# Fitting a minibinder to a phenylacetic acid degradation-related protein

The target, a phenylacetic acid degradation-related protein from Actinomycetes (possibly a single domain of it): MSVSVEGTYQPYQPVICRRVSDFDWVADALDSGVPWVHSSGVVVDEVEATRAVCRLPDRPELHNHVGGPHAAMIFGLAETASGAVGLAAFGATAERAVPLVVTSTIHYRALARGPLTAEAVLARPAAEVLAELDAGTRPEFTVDVTVRDGQGKDCATVTVVWTLKPVRDRASAPQGD

The starting minibinder, 76 residues long: MTITVHLPNFGFFFFYFYYYLSFFYLLSYDDDDDDVDLTVKITYDYDDDDDDPSPTIVRFRNKYGIEATVIFLFDR

A model of the two together, with the target as the first chain:
């Protein structure tokens, strides 16, 4: 097989080169951009346009004093999954807006055991959020996350409210004279 | 109960958050039902004017009526 990147079209291996997901880059962005994601071993199992699934391994260094997953690791996993959705839905806005968490609300429901899975879902269409950004506002979007333990029990639910903050004009100084 | 913590930057936030969260999570554990009933709300304040510190506020509330607020202040 020869690989040639000579322009806009690459018809080679169309049968096996069909992209699994346009969002495969999200896992690398999180692992390289967030030191905790790298050190904790969080894995992005699935990323879609409005949904992501992340997994936290069952490692002793992630446990609380009594041997279960630490509550902060549960929260970190959930926020990472919400961030994966945010990157998938709004990563194309990176040059003109910065995603920031406004509020995170987590409800710890039950003691968690074993490895954890977080499923994050975008609460409203990305197109509506983008339209608000294009209109010059600072839109908000919500990601709803469910955390389940290794036995399939819902151990936490998380609501993460994000905003897209427009970047300042980097080419201009503050107000001129 | 309200606690104010002054930190050099957001990198230190997670260590203190880790501590308080662990404390309240285990305090809220009900070994009879294997339940935890703890709500935690974290609010970040991102201000375009960077002259003043922007606090991060963490509120804890459980089924036993225990409530706590931890205010984190950061240097910019």
């Amino acid at each position: 097989m020869s690989v040639s990147v000579e322009g806009t079209y690459q018809p080679y291996q169309p049968v096996i080169c069909r992209r699994v997901s346009d969002f495969d880059w999200v896992a690398d962005a999180l692992d390289s951009g967030v030191p905790w994601v790298h050190s904790s071993g969080v894995v992005v199992d699935e990323v879609e346009a409005t949904r992501a699934v992340c997994r936290l391994p069952d490692r002793p260094e992630l446990h609380n004093h009594v041997g279960g997953p630490h509550a902060a690791m549960i929260f970190g996993l959930a926020e990472t999954a919400s961030g994966a959705v945010g990157l998938a839905a709004f990563g194309a806005t990176a040059e003109r807006a910065v995603p920031l968490v406004v509020t995170s609300t987590i409800h710890y429901r039950a003691l968690a055991r074993g490895p954890l899975t977080a499923e994050a879902v975008l609460a409203r269409p990305a197109a509506e959020v983008l339209a608000e950004l294009d209109a010059g506002t600072r839109p908000e979007f919500t990601v709803d996350v469910t955390v389940r333990d290794g036995q399939g029990k819902d151990c936490a639910t998380v609501t993460v409210v994000w905003t897209l903050k427009p970047v300042r004009d980097r080419a201009s100084a503050p107000q001129g004279d | 109960m309200t606690i104010t913590v002054h930190l050099p930057n957001f990198g230190f936030f997670f260590f203190y958050f880790y501590y308080y969260l662990s404390f309240f999570y285990l305090l809220s554990y009900d070994d009879d039902d294997d339940d935890v009933d703890l709500t935690v709300k974290i609010t970040y304040d991102y201000d375009d004017d960077d002259d003043d510190p922007s606090p991060t506020i963490v509120r804890f509330r459980n089924k036993y009526g225990i409530e706590a607020t931890v205010i984190f202040l950061f240097d910019r």

The site combines a target strand running from L100 to Y108, the following loop through L111 and R113, and a neighboring helix bearing A71, A72 and F75. The binder lays its second strand alongside the target strand, pairing through backbone hydrogen bonds at L38, V40, I42 and Y44. Its first helix faces the target helix, and its acidic loops reach target R113 at one end and target R138 and K165 at the other.

All structures and binding effects described here come from prediction rather than measurement. Each design is made from the running best and compared with it. Residues belong to the binder unless marked as the target's.

## The helix and the paired strand

For binding to the target, Y18F/L21A/T39I/Y44Q is predicted to be inconsequential. F18 keeps the tyrosine's contacts with target H70, A72 and M73, while the small A21 only grazes target A71. I39 cannot hydrogen-bond to target H107 as threonine does, and Q44 retains backbone pairing but loses packing against target V101. New hydrogen bonds from Y25 and D37 may offset these losses. The starting design remains the running best.

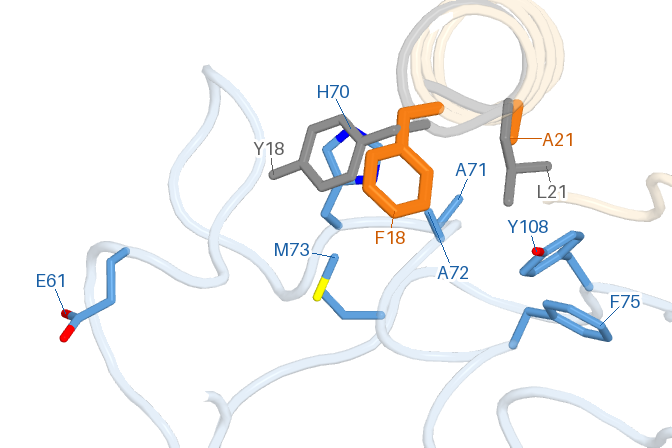
Y18F and L21A near target H70, A71, A72, M73 and Y108, with old side chains gray, new ones orange and target residues blue. Dashes in these pictures mark polar contacts in a single prediction; the description keeps to bonds found in a majority of the models.

The next design carries F17R/Y18I/L38N/I42V. The predicted outcome for binding is a steep decline, with no reliable placement of the binder. F17 and I42 ordinarily both lie against target F75, and L38 against target Y108. Putting charged or polar groups against these rings plausibly weakens the hydrophobic interface, though no single change can be blamed.

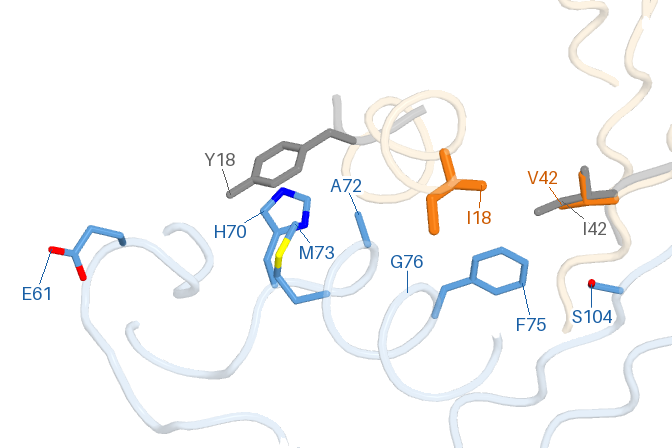
I42V and Y18I near target H70, A72, M73, F75 and S104.

Against the target, Y25Q/D35W/I42E/D47I makes for a much worse predicted binder. Again the model settles on no dependable arrangement. D35 and D47 are peripheral, whereas Y25 covers target A71, Y108 and L111. Losing that ring and bringing a carboxylate toward target F75 at position 42 are the likelier costs.

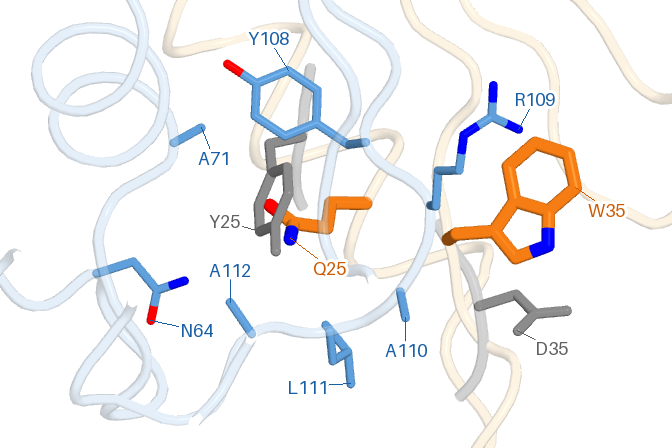
Y25Q and D35W near target A71, Y108, R109, A110 and L111.

L26F/L38I/V40I, within the binder's binding region, disfavors predicted binding. Both isoleucines preserve the strand pairing and side-chain contacts with target I106 or Y108, and F26 only brushes target H65. The contacts do not explain the decline, and these changes are dropped.

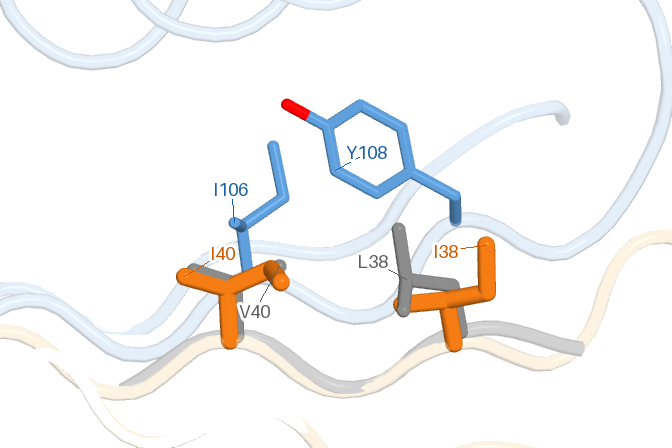
V40I and L38I beside target I106 and Y108.

## The flanking loops and the target's V101 region

D34S yields a binder that is expected to grip the target more firmly than the running best. This loop position keeps its backbone hydrogen bond with target L111 but gives up a salt bridge to target R113. Nearby V36 gains contact with target R109 and L111, so the loop may settle more snugly. Exposed salt bridges often contribute little, because water competes for both charges. D34S is carried forward.

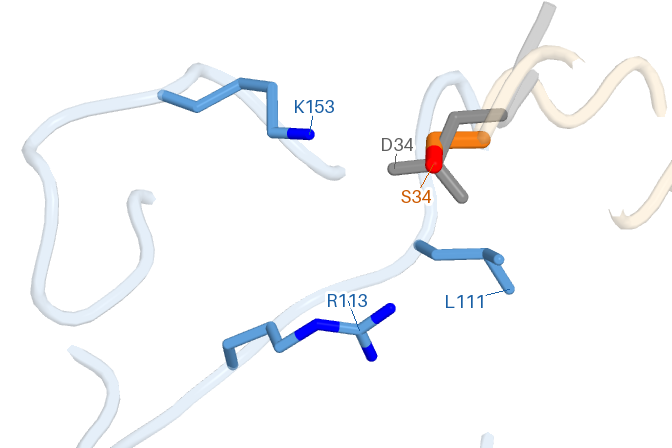
D34S near target L111 and R113.

For binding, Y44A is predicted to be very harmful. The backbone bond to target V102 survives, but the ring's packing against target V101 and V102 disappears. Because this change stands alone, the side chain evidently matters. Glutamine was tolerated here amid other changes, so the requirement may be for more bulk than alanine offers, rather than strictly for a ring.

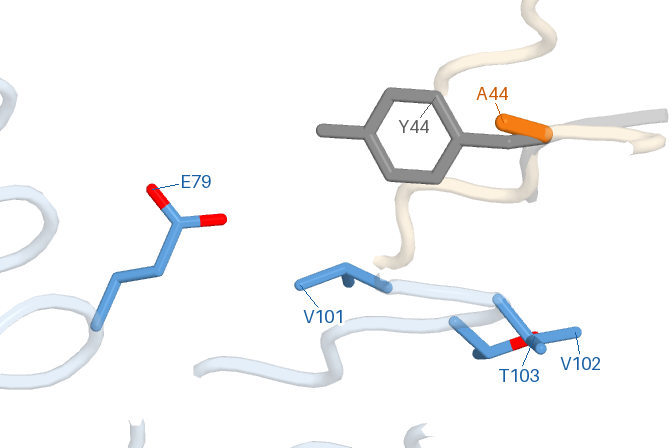
Y44A beside target V101, V102 and T103.

The binder next receives F14W/L26Q/D35S/R76K. The computed outcome is an improvement in binding. F14 only skims the target helix, whereas the larger W14 rests against target A72 and F75. Q26 loses leucine's contact with target H65, S35 stays marginal, and K76 has no lasting contact. D51 also gains contact with target L100. Tryptophan's added coverage is an attractive explanation, but it is not tested alone. All four changes enter the running best.

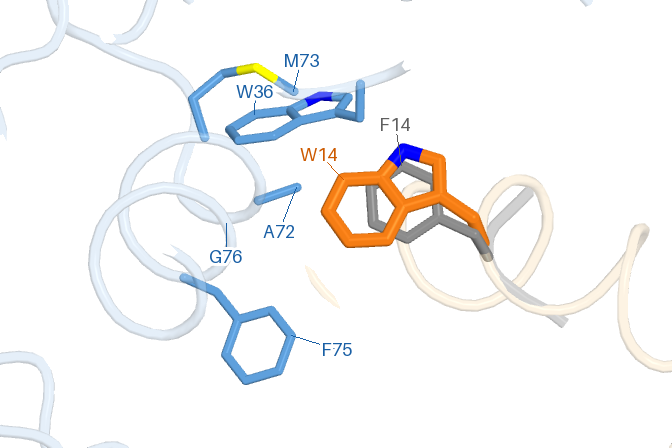
F14W near target W36, A72, M73, F75 and G76.

Against the target, D51V makes for a worse binder in the prediction. Aspartate in this loop lies against target L100 and forms a salt bridge with target K165. Valine gives up both and meets target V98 instead, while W14 and S34 lose some packing elsewhere. This positively charged edge appears to suit an acid better than a small hydrophobic group.

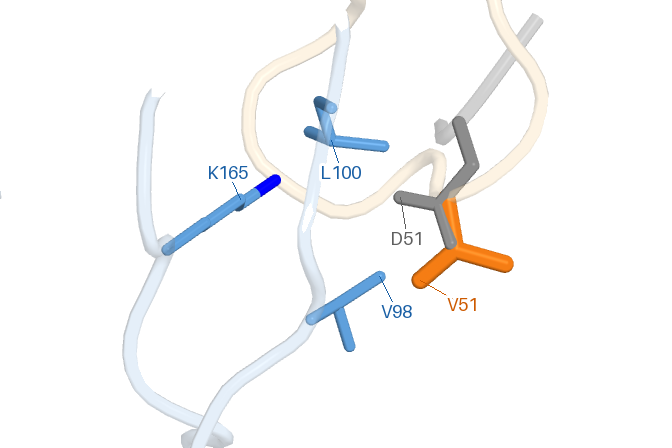
D51V near target V98, L100 and K165.

## The helix face and the target's L111 loop

Y18A/L21W/D48K strongly disfavors modelled binding. W21 reaches further than leucine, adding target F75 and I106 and a hydrogen bond to target Y108. However, A18 withdraws from the target helix, and K48 loses the aspartate's bonds to target R138 and K165. Y46 and D51 lose contacts too. Charge repulsion may be loosening that whole loop, and the extra contacts at position 21 do not rescue the design.

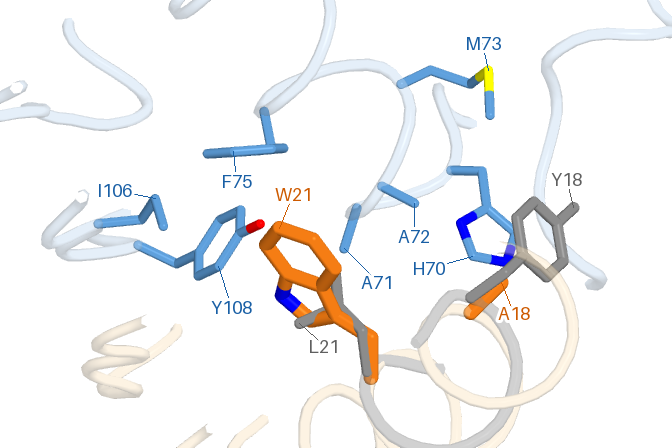
L21W and Y18A near target H70, A71, A72, F75, I106 and Y108.

Y25R/Y29H/S35Y/V36L yields a binder expected to grip far less firmly than the running best. Y25, Y29 and V36 normally gather around target L111. Now R25 hardly reaches it, H29 and Y35 make no persistent contact, and L36 loses valine's close fit and backbone bond to target R109. Dismantling this hydrophobic cluster is a reasonable explanation.

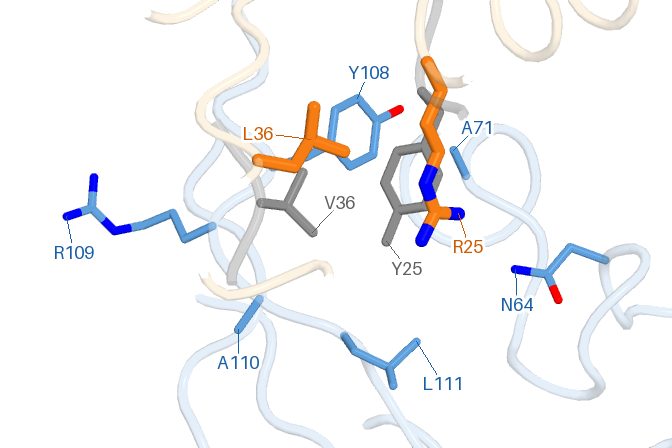
V36L and Y25R near target A71, Y108, R109, A110 and L111.

For binding, F15I/S34I/I42H is predicted to make little difference, although the binder shifts on the target. Position 15 remains out of contact. I34 lies against target A110 and L111 without serine's backbone bond. H42 leaves target F75 and pairs with target V102 instead of S104, suggesting that the strand has slid. This alternative fit does not replace the running best.

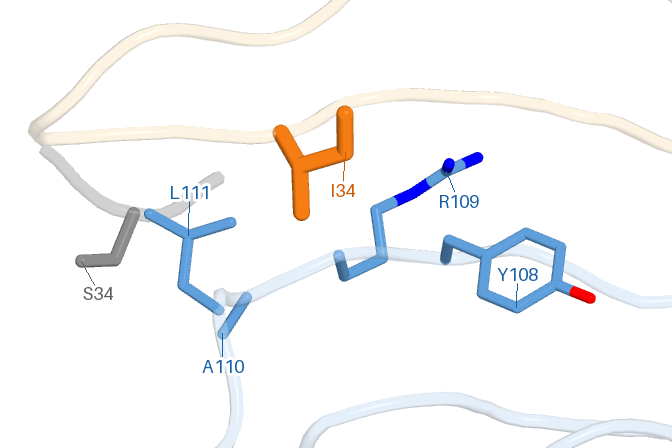
S34I near target Y108, R109, A110 and L111, with the old binder laid onto the new pose.

## Around the target's F75 and Y108

The next changes are S22T/V40Q/I42L. The predicted outcome is a sharp decline in binding, and the binder's position becomes uncertain. S22 has little contact to lose, but V40 sits against target I106 and Y108, where a polar amide could be hard to accommodate. Leucine at position 42 stays hydrophobic yet lacks isoleucine's strand-favoring beta branch. Either strand change could contribute.

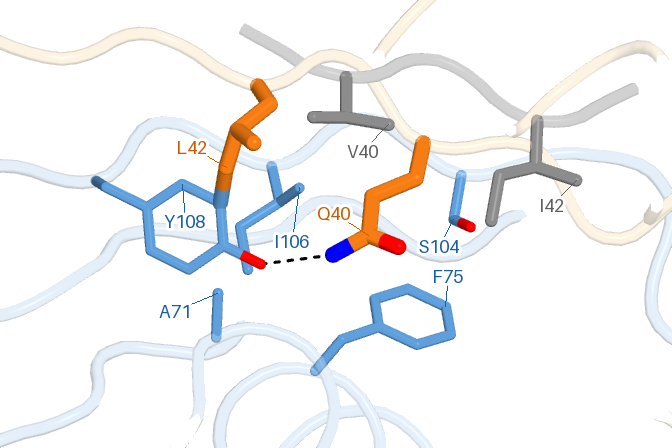
V40Q and I42L near target F75, S104, I106 and Y108.

Against the target, F17Y/Y18F/D37F/D49N makes for a far worse predicted binder. Y17 largely loses touch with target F75, F18 loses target H70, and N49 remains peripheral. F37 gains backbone pairing and contacts along target Y108, R109 and A110, but S34 lets go of target L111. The losses at the helix and loop may outweigh that new coverage.

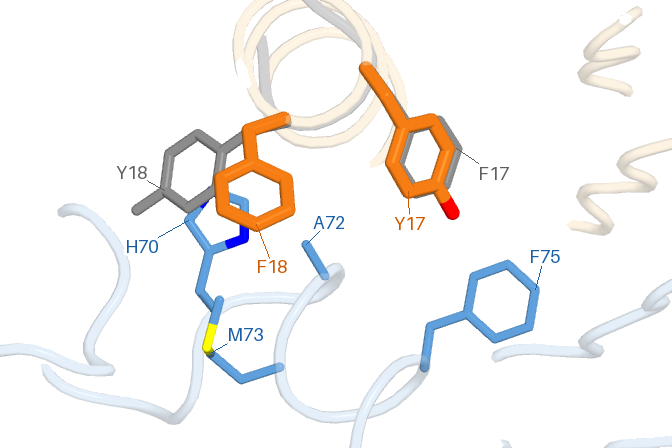
Y18F and F17Y near target H70, A72, M73 and F75.

V36F/V40F/Y44W/D51M heavily disfavors computed binding, leaving no trustworthy model of the complex. Larger rings replace V36, V40 and Y44, all already close against the target, so crowding could prevent strand pairing. D51M also removes the charge facing target K165.

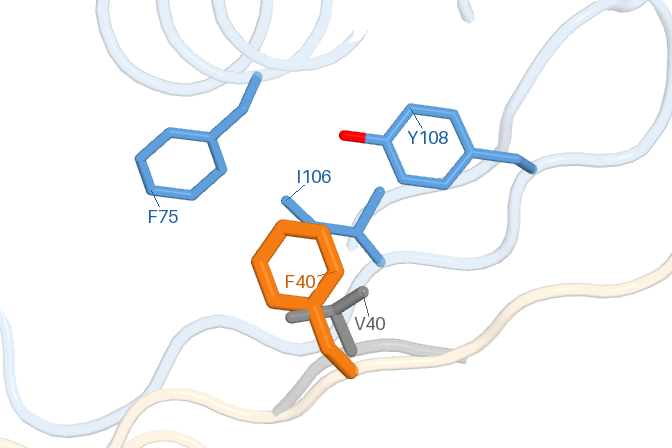
V40F near target F75, I106 and Y108.

## Where the binder's helix and loop meet the site

S34D yields a binder predicted to grip about as firmly as the running best. The salt bridge to target R113 returns and D37 pairs with target Y108, but Y25 and V36 lose contact with target L111. Serine's earlier advantage therefore seems to depend on the surrounding sequence. The running best keeps S34.

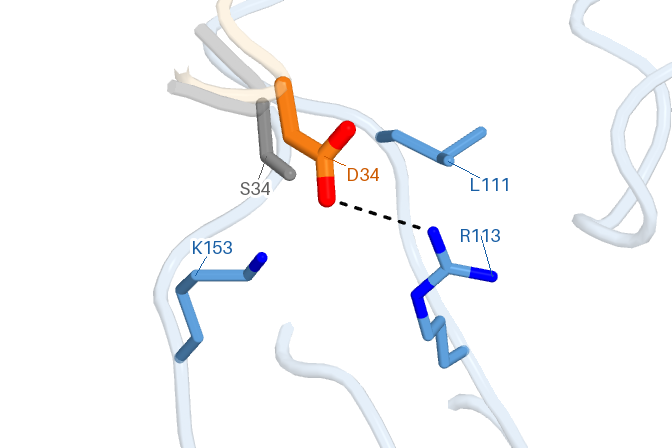
S34D near target L111 and R113.

For binding, F15L/Y25I/S35E is predicted to be harmful. Positions 15 and 35 still contribute little direct contact. I25 retains target Y108 but no longer spans target A71 and L111, and S34 also detaches from target L111. Tyrosine's reach, beyond its hydrophobic character, probably matters here.

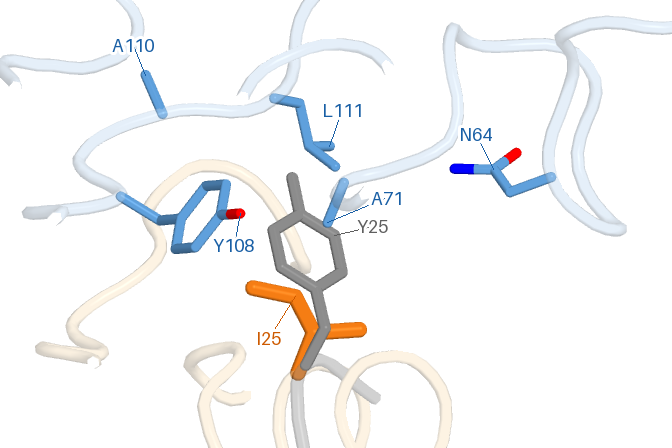
Y25I near target A71, Y108 and L111.

The binder now takes F17L/Y18S/S34D. The predicted outcome for binding is an improvement. L17 maintains contact with target F75, while S18 gives up tyrosine's broad contact and only grazes target A72. L21 trades target A71 and Y108 for target F75, and D34 restores the bridge to target R113. Since S34D alone was neutral, the helix changes probably contribute, perhaps by letting the helix reseat around target F75. All three changes are kept.

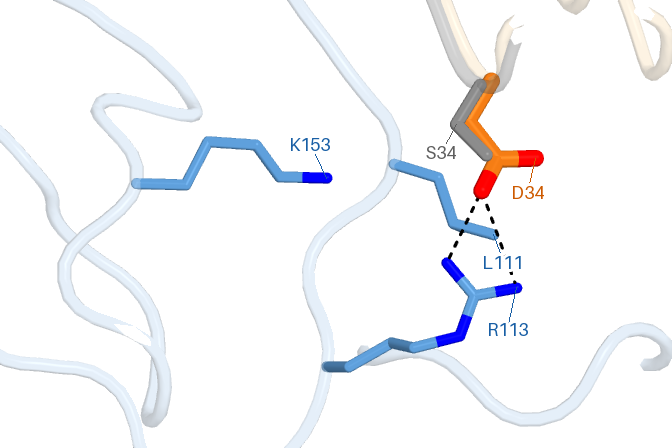
S34D beside target L111 and R113.

## The whole interface

The best design overall, with a confidently modelled interface and far better predicted binding than the start, is: MTITVHLPNFGFFWFYLSYYLSFFYQLSYDDDDDSVDLTVKITYDYDDDDDDPSPTIVRFRNKYGIEATVIFLFDK

It differs from the start by F14W/F17L/Y18S/L26Q/D35S/R76K, with position 34 back at aspartate.

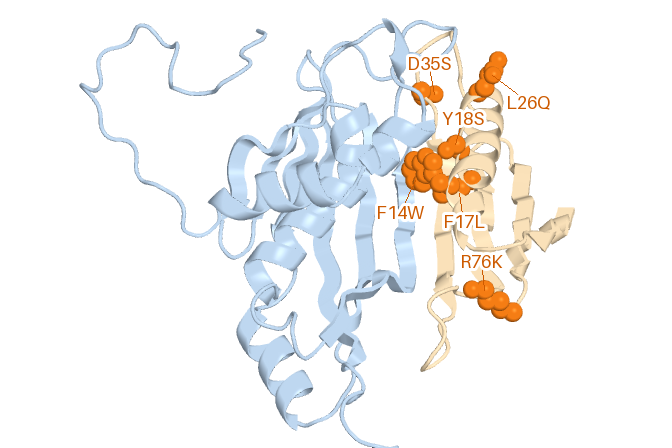
The final complex, with the target pale blue, the binder pale orange and side chains that differ from the start as orange spheres.

The predictions favor a paired strand with compact hydrophobic side chains: L38 and V40 against target Y108, V40 also against target I106, and I42 against target F75. Position 44 needs a substantial side chain, with tyrosine covering target V101 and V102. On the helix, they favor W14, L17 and L21 around target F75, while position 18 can be small in that setting.

At the ends of the site, the predictions favor Y25 across target A71 and Y108, with Y29 and V36 against the target's L111 loop. Position 34 accepts serine or aspartate, both keeping the backbone bond to target L111. Acids at positions 48 and 51 suit target R138 and K165.

The clearest changes to avoid are Y44A and D51V, each predicted to weaken binding alone. Combined changes also argue against polar or oversized residues at position 40, replacing Y25, and a positive charge at position 48.